The target was a DUF2087 domain-containing protein from Micrococcaceae.

Target sequence: MTASDDSSASVPWQRVFAALANDKLRLAYGLAVAHGVDRLDPREIRKLSDAGLLTTGPDGAPVVSGSVFATALAASASPQPTGVDRFFHDGRITAVPRRTEDRDELLGHLAIRLFGVEDVLTEAEVNRLLATVTRDVPALRRALVDSGFLTREADGSLYWRSA

Starting minibinder sequence: SPGNYAVPGVNERMFRYMARMVELHLRWAEENGVDLDSMSDDELIDLAIALSRRDPYFHRFIMELARKPGFRELMREVVREAMRRLRR

The predicted pose of the binder on its target:
């Protein structure tokens, strides 16, 4: 086993499925599984790697992850000791809490769960991630930006996690 | 803000979130027999990092921050605030 990035072991299933909800990335992943990564362009490789679907092989080159699905399932099975689960019903929030401490707790949790520190995302990519945890994507997106957990370009073209 | 934190990009709300998470983890540790009052700030930082493993998403976040300059200085502020909250 060559060096693995321990942080990849914590990729949540939401990031995996949000990446595969993109038709182009899903096709690219299928090609990688069937033929290796040689047919993928560098942006596709980066996006799939950010989602944990590709990892670093023994020679430093990207390879299809053999473990991302099992790891994501294992991570999702553990109860959160912090009590954040109280905000969810059937895996989704129903509304952003009005009380400031509850709001910050939930939004902070969602920000670190759904977005990687190096992610720079389009609004469509943000929406795909948020759709995994809310039915009201615009409200949650606004709350994350207004709270300062997400930052965006003034024209809304790109989003990133503030920290 | 003149109170910005040692790690770039961390704002007051992210700091409060981190302090809340560490507070909950330290509370759990104390309920399970750890004597927090005997620990130095550096020991509390190391404990908080270890306890973050109980929350895989928070642990990933902590390990991401650990790559940045200023991480331990930020964590010192975080554990001090967490202990203040735990003892109020």
């Amino acid at each position: 086993m060559t060096a693995s990035d321990d942080s990849s072991a914590s990729v949540p299933w939401q990031r995996v499925f949000a990446a595969l909800a993109n038709d182009k990335l899903r096709l690219a992943y299928g090609l990688a599984v069937a033929h290796g990564v040689d047919r993928l362009d560098p942006r596709e490789i980066r996006k799939l790697s950010d989602a944990g679907l590709l990892t670093t092989g023994p020679d430093g080159a990207p390879v299809v992850s053999g473990s991302v699905f099992a790891t994501a399932l294992a991570a999702s099975a553990s109860p959160q000791p912090t009590g954040v689960d109280r905000f969810f019903h059937d895996g989704r929030i129903t509304a952003v809490p009005r009380r400031t401490e509850d709001r910050d707790e939930l939004l902070g949790h969602l920000a670190i769960r759904l977005f990687g520190v190096e992610d720079v995302l389009t609004e469509a990519e943000v929406n795909r991630l948020l759709a995994t945890v809310t039915r009201d994507v615009p409200a949650l997106r606004r709350a994350l930006v207004d709270s300062g957990f997400l930052t965006r370009e003034a024209d809304g073209s790109l989003y990133w996690r503030s920290a | 803000s003149p109170g910005n934190y040692a790690v770039p990009g961390v704002n007051e709300r992210m700091f409060r979130y981190m302090a809340r998470m560490v507070e909950l983890h330290l509370r759990w540790a104390e309920e399970n027999g750890v004597d927090l009052d005997s620990m130095s700030d550096d020991e509390l930082i190391d404990l908080a990092i270890a306890l973050s493993r109980r929350d895989p998403y928070f642990h990933r976040f902590i390990m991401e921050l650990a790559r940045k300059p200023g991480f331990r200085e930020l964590m010192r502020e975080v554990v001090r605030e967490a202990m203040r909250r735990l003892r109020r």

Nothing here was measured; every structure and outcome was a computed prediction.

Step 1 was F61->D, in helix 3 of the binder, where the phenylalanine had rested against target I112. With this substitution introduced, the predicted affinity fell sharply. The variant could not be placed reliably on the target, so its contacts were unknown. A short, charged side chain was probably a poor substitute for an aromatic ring beside a hydrophobic isoleucine. The starting sequence remained the working design.

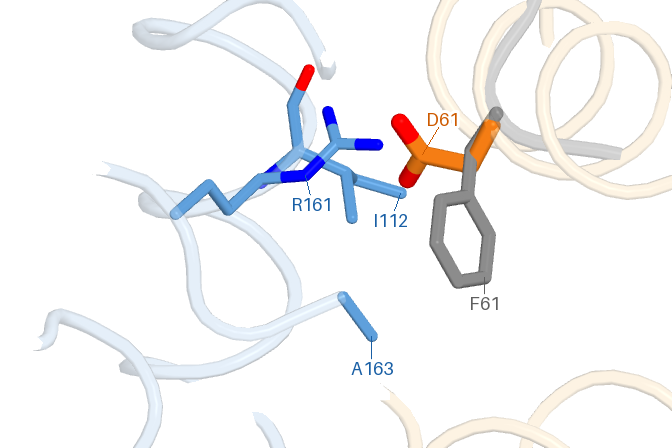
F61->D overlaid on the earlier pose near target I112, R161 and A163, with the old side chain in gray, the new one in orange and target residues in blue. Dashes in these pictures mark polar contacts in a single prediction; the text counts only contacts that most of the models share.

Step 2 was R13->I, in helix 1. The arginine had hydrogen-bonded to the backbone of target S147 and lain against S147 and F149. In the model, the substitution appeared to leave the binder much worse at binding, and it was dropped. No dependable arrangement of the complex emerged. Either the arginine's contacts mattered or a β-branched side chain fitted badly here, and this step alone could not say which.

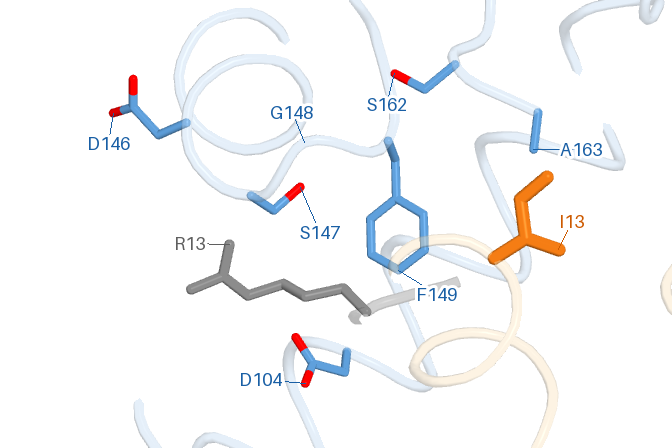
R13->I overlaid on the earlier pose, with target D104, S147 and F149.

Step 3 was L65->R, in helix 3, where the leucine had only grazed target A163. Binding was expected to increase, and the variant became the working design. The arginine itself merely brushed target V117 and A163, but the binder shifted. Its M14 now met target I112, its D55 met P81 and its Y57 met Q80. Binder R13 stopped packing against target S147, and binder R16 lost its salt bridge to target D104. The gain may have come from this repositioning more than from the arginine's own contacts.

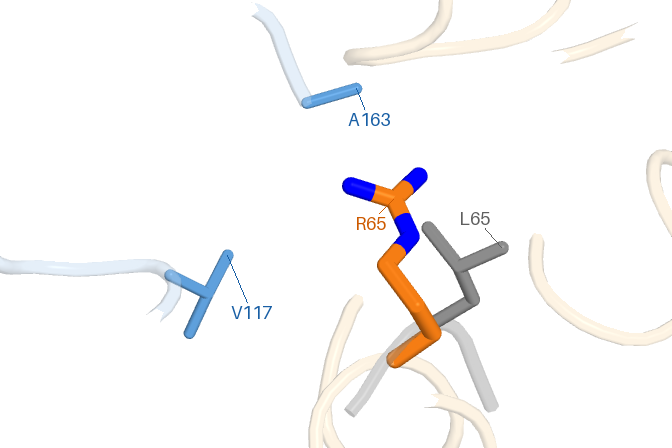
L65->R beside target V117 and A163.

Step 4 was Y17->K, in helix 1. The tyrosine had sat among target E105, G108, H109, I112 and F149, with a hydrogen bond to the H109 backbone. The binder bearing lysine was predicted to engage the target far less tightly than the working design, so Y17 stayed. The model found no trustworthy placement for it. A thin, charged chain probably could not cover this broad, partly hydrophobic patch as the ring had.

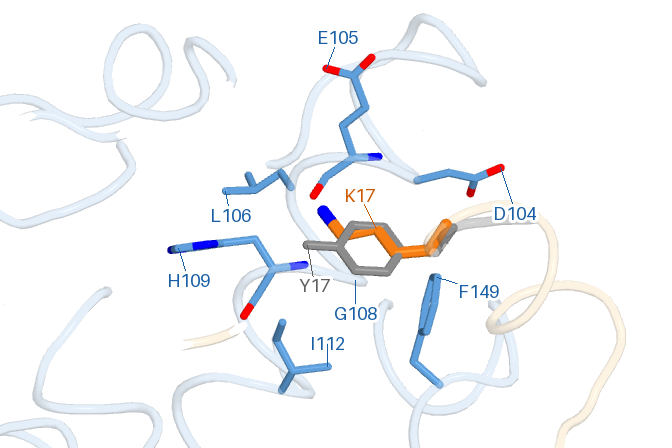
Y17->K overlaid on the earlier pose, with target E105, G108, H109, I112 and F149.

Step 5 evaluated R13->G. The arginine by then had a salt bridge to target D104, along with its bond to the S147 backbone and its contact with F149. This binder was computed to bind about as strongly as the working design and was not adopted. Glycine scarcely reached target S147 and F149, but binder R16 took over the D104 salt bridge, which may have compensated. Binder R20 also came near the like-charged target R86. Since the arginine could be spared here, the loss in step 2 more likely reflected the shape of isoleucine.

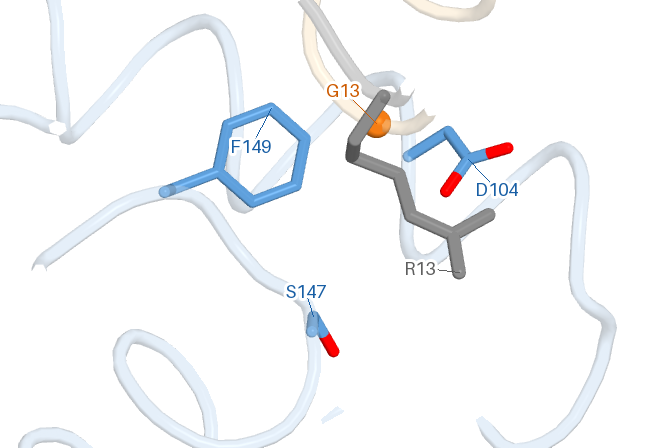
R13->G beside target D104, S147 and F149.

Step 6 was R54->Q, in helix 2, where the arginine had made glancing contact with target P81. Carrying glutamine, the binder formed a weaker predicted interaction than the working design, and R54 was retained. The glutamine touched P81 just as lightly, so the contacts did not explain the decline.

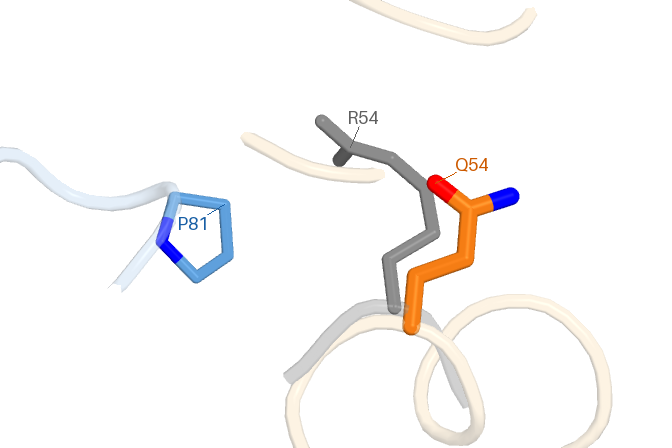
R54->Q beside target P81.

Step 7 was D55->N, in the loop between helices 2 and 3, where the aspartate had leaned on target P81. With asparagine introduced, the modelled affinity fell steeply, and the substitution was discarded. The P81 contact survived and offered no explanation. The two side chains are nearly the same size, which suggested a role for the negative charge, perhaps in stabilizing the start of helix 3.

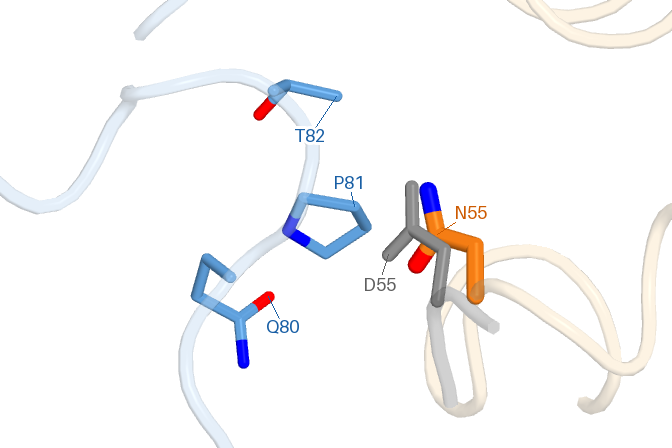
D55->N with target Q80, P81 and T82.

Step 8 was E64->F, in helix 3. The glutamate had packed against target V117 and formed a salt bridge with target R161. In the model, the substitution left the binder far poorer at binding, so E64 stayed. Phenylalanine kept the V117 contact but could not supply the salt bridge, the likeliest cause of the drop. Among other shifts, binder Y57 left target Q80 and binder R60 lost a hydrogen bond to the backbone of target A9.

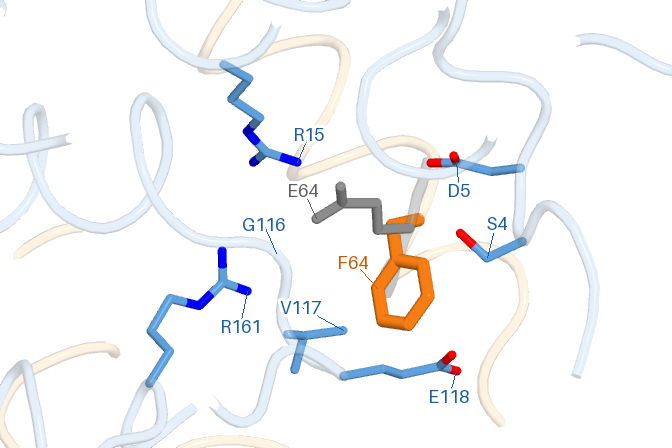
E64->F with target V117, E118 and R161.

Step 9 was M14->W, in helix 1, where the methionine had contacted target I112, F149 and A163. Binding was expected to increase relative to the working design, and W14 was carried forward alongside R65. Tryptophan kept those contacts, reached target A111 and R161, and hydrogen-bonded to target S162. Binder Y57 also gained target I112 and binder M21 gained target E105, while binder R60 let go of target A9 and V11. The larger indole probably filled this mostly hydrophobic site better while offering its NH to a polar neighbor.

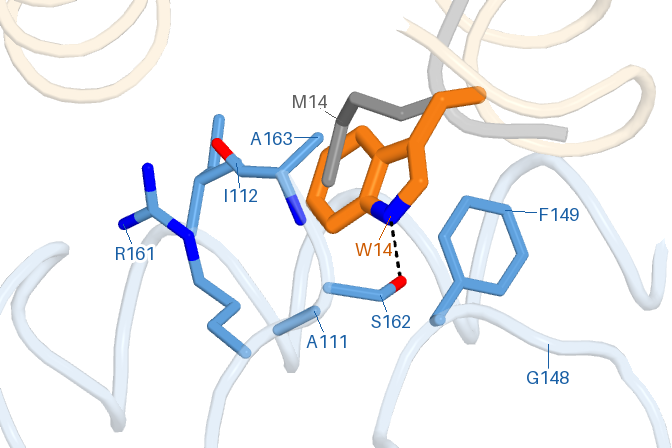
M14->W among target A111, I112, F149, R161, S162 and A163.

Step 10 returned to R13->G, now next to W14. The arginine had lain against target D104, S147 and F149, salt-bridging to D104. The binder bearing glycine was predicted to engage the target more tightly than the working design, and it took that design's place. Glycine again only skimmed target S147 and F149, but this time the pose moved. Binder R16 settled on target D104 and binder R20 on target E101, although binder E23 also approached that like charge. Binder W14, Y17 and M21 lost their packing against target R161, H109 and E105, respectively. Removing the side chain may have let helix 1 reseat around the tryptophan, which would explain why the same substitution had been neutral beside methionine.

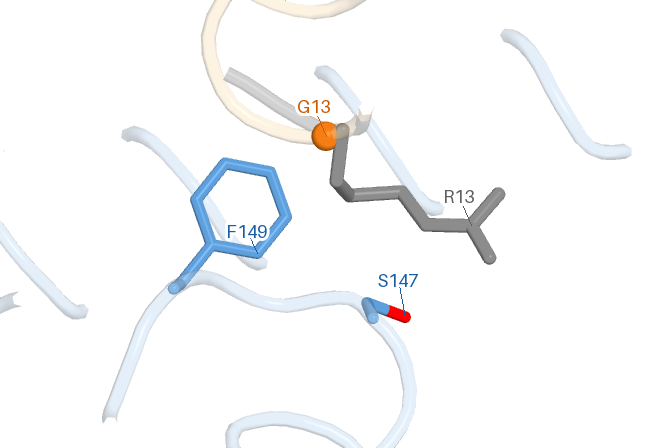
R13->G near target S147 and F149, with the old binder overlaid on the new pose.

Step 11 evaluated R53->Q, at a helix 2 position with no lasting target contact. This binder was computed to bind about as strongly as the working design, which was left unchanged. Glutamine found no steady partner either, consistent with a position outside the interface. Binder W28 and R54 lost interactions with target A77 at no evident cost.

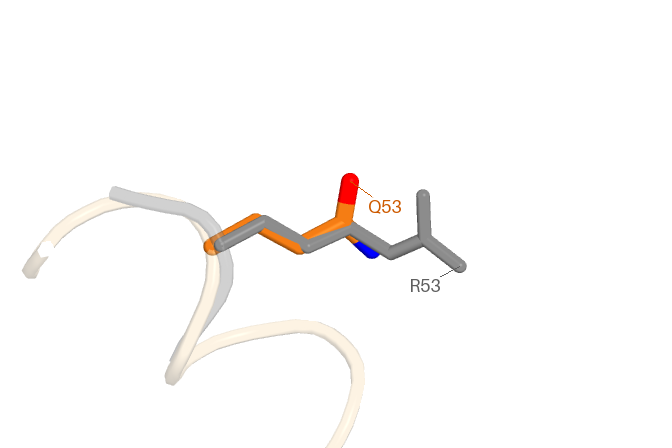
R53->Q with the old binder overlaid on the new pose and no target residue near enough to draw.

Step 12 was Y57->D, in helix 3, where the tyrosine had covered target H109, I112 and R113. Carrying aspartate, the binder formed a far weaker predicted interaction than the working design, and Y57 was kept. The position of the variant on the target was uncertain. Any attraction to target R113 apparently could not make up for the ring's lost packing.

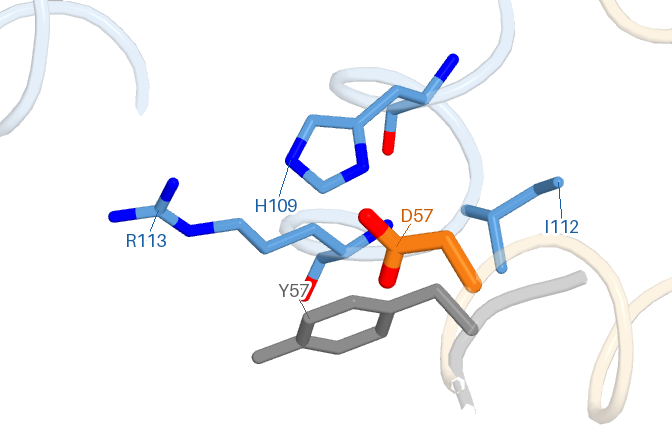
Y57->D overlaid on the earlier pose, with target H109, I112 and R113.

Step 13 was W14->L. The tryptophan had nestled against target A111, I112, F149 and A163 and hydrogen-bonded to S162. With leucine introduced, the predicted affinity fell a long way, so W14 stayed. Leucine retained only the A163 contact. Binder F61 lost its own contact with that residue, although binder Y17 regained target H109. Together with step 9, this suggested that the site rewarded the reach and hydrogen bond of the indole, beyond hydrophobicity alone.

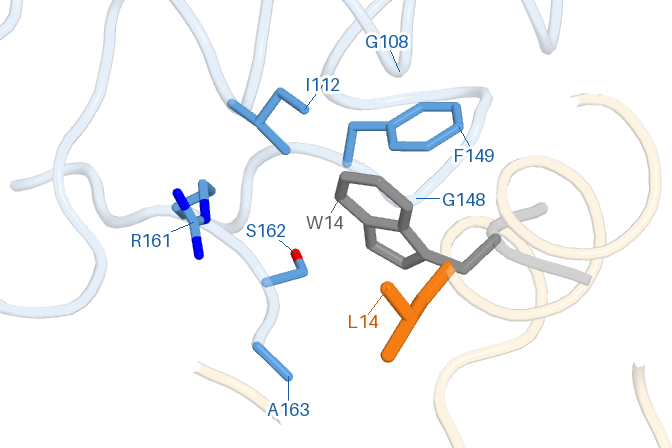
W14->L with target I112, F149, S162 and A163.

Step 14 was R20->K, in helix 1. The arginine had salt-bridged to target E101, D102 and E105, packing against E101 and lying near the positive target R86. In the model, lysine appeared to leave the binder no better or worse at binding, and it was not adopted. It kept only the packing and salt bridge with E101 but escaped R86. Relief from that repulsion may have offset the lost pairings.

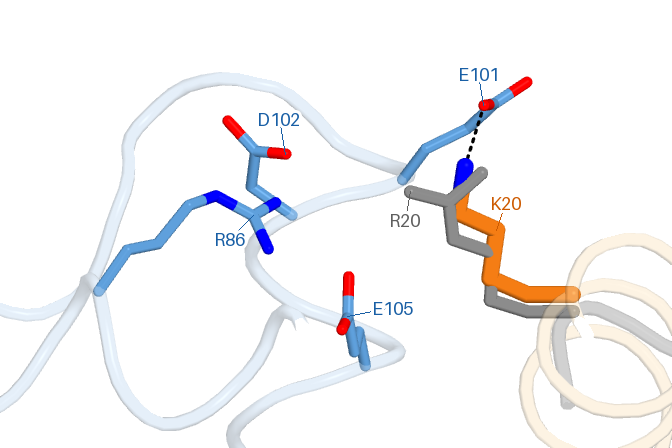
R20->K with target R86, E101, D102 and E105.

Step 15 was M21->Q, in helix 1, where the methionine had only brushed target E105. Binding was expected to decrease greatly relative to the working design, and the variant was set aside. Glutamine brushed E105 in the same way. Elsewhere, binder N11 lost a hydrogen bond to target S162, while binder R16 and Y17 gained target T100 and H109. These changes did not readily explain so large a loss; the methionine may have supported the binder's own hydrophobic packing.

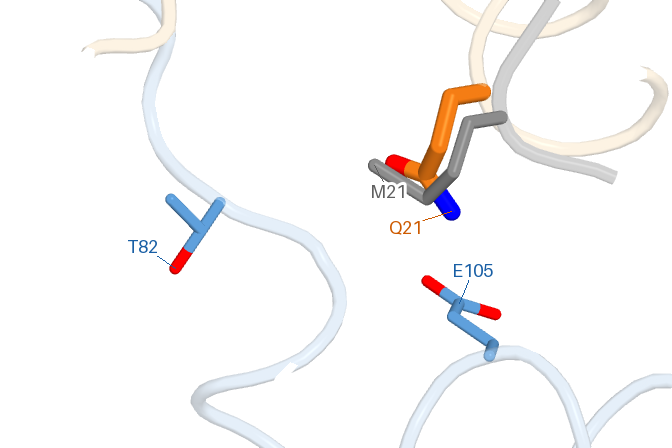
M21->Q beside target T82 and E105.

Step 16 was L24->Q, further along helix 1, where the leucine had just reached target E105. The binder bearing glutamine was predicted to engage the target about as tightly as the working design, so L24 remained. Glutamine hydrogen-bonded to E105, and binder R54 traded its bond to the backbone of target A77 for one to target Q80. The new bond to E105 probably did little more than replace bonds to water.

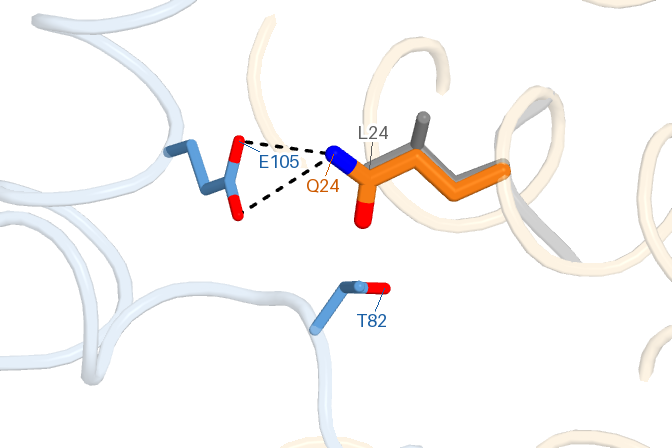
L24->Q beside target T82 and E105.

The best design overall was the one from step 10, carrying R13->G + M14->W + L65->R. It was predicted to bind far better than the starting design, and its interface was modelled with confidence.

Final sequence: SPGNYAVPGVNEGWFRYMARMVELHLRWAEENGVDLDSMSDDELIDLAIALSRRDPYFHRFIMERARKPGFRELMREVVREAMRRLRR

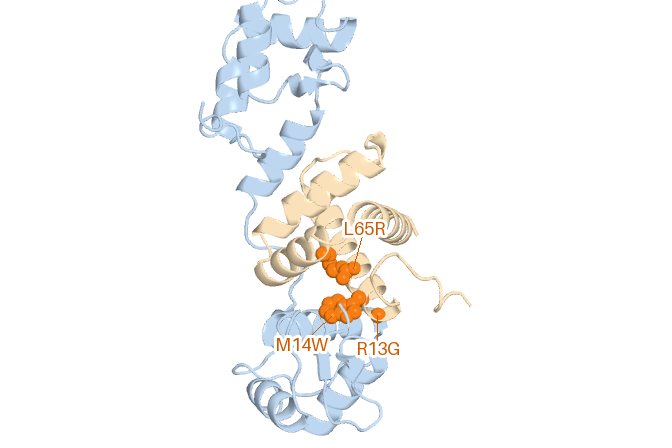
The whole final complex, with the target in pale blue, the binder in pale orange and the side chains that differ from the start as orange spheres.

The predictions favored a binder that surrounded target I112 and nearby F149 with aromatic rings: W14 and Y17 from helix 1, and Y57 and F61 from helix 3. Around that center they favored complementary charges, with binder E64 facing target R161, binder R16 facing target D104, and arginine or lysine at binder position 20 facing target E101. Arginine at binder position 65 helped, as did glycine at 13 once W14 was present, both apparently by changing how the binder sat. Binder M21, R54 and D55 were best kept, for reasons their contacts did not reveal, whereas positions 24 and 53 tolerated glutamine. The predictions argued against replacing the central rings with charged side chains, shrinking W14 to leucine, placing isoleucine at 13, or giving up the E64 salt bridge for hydrophobic bulk.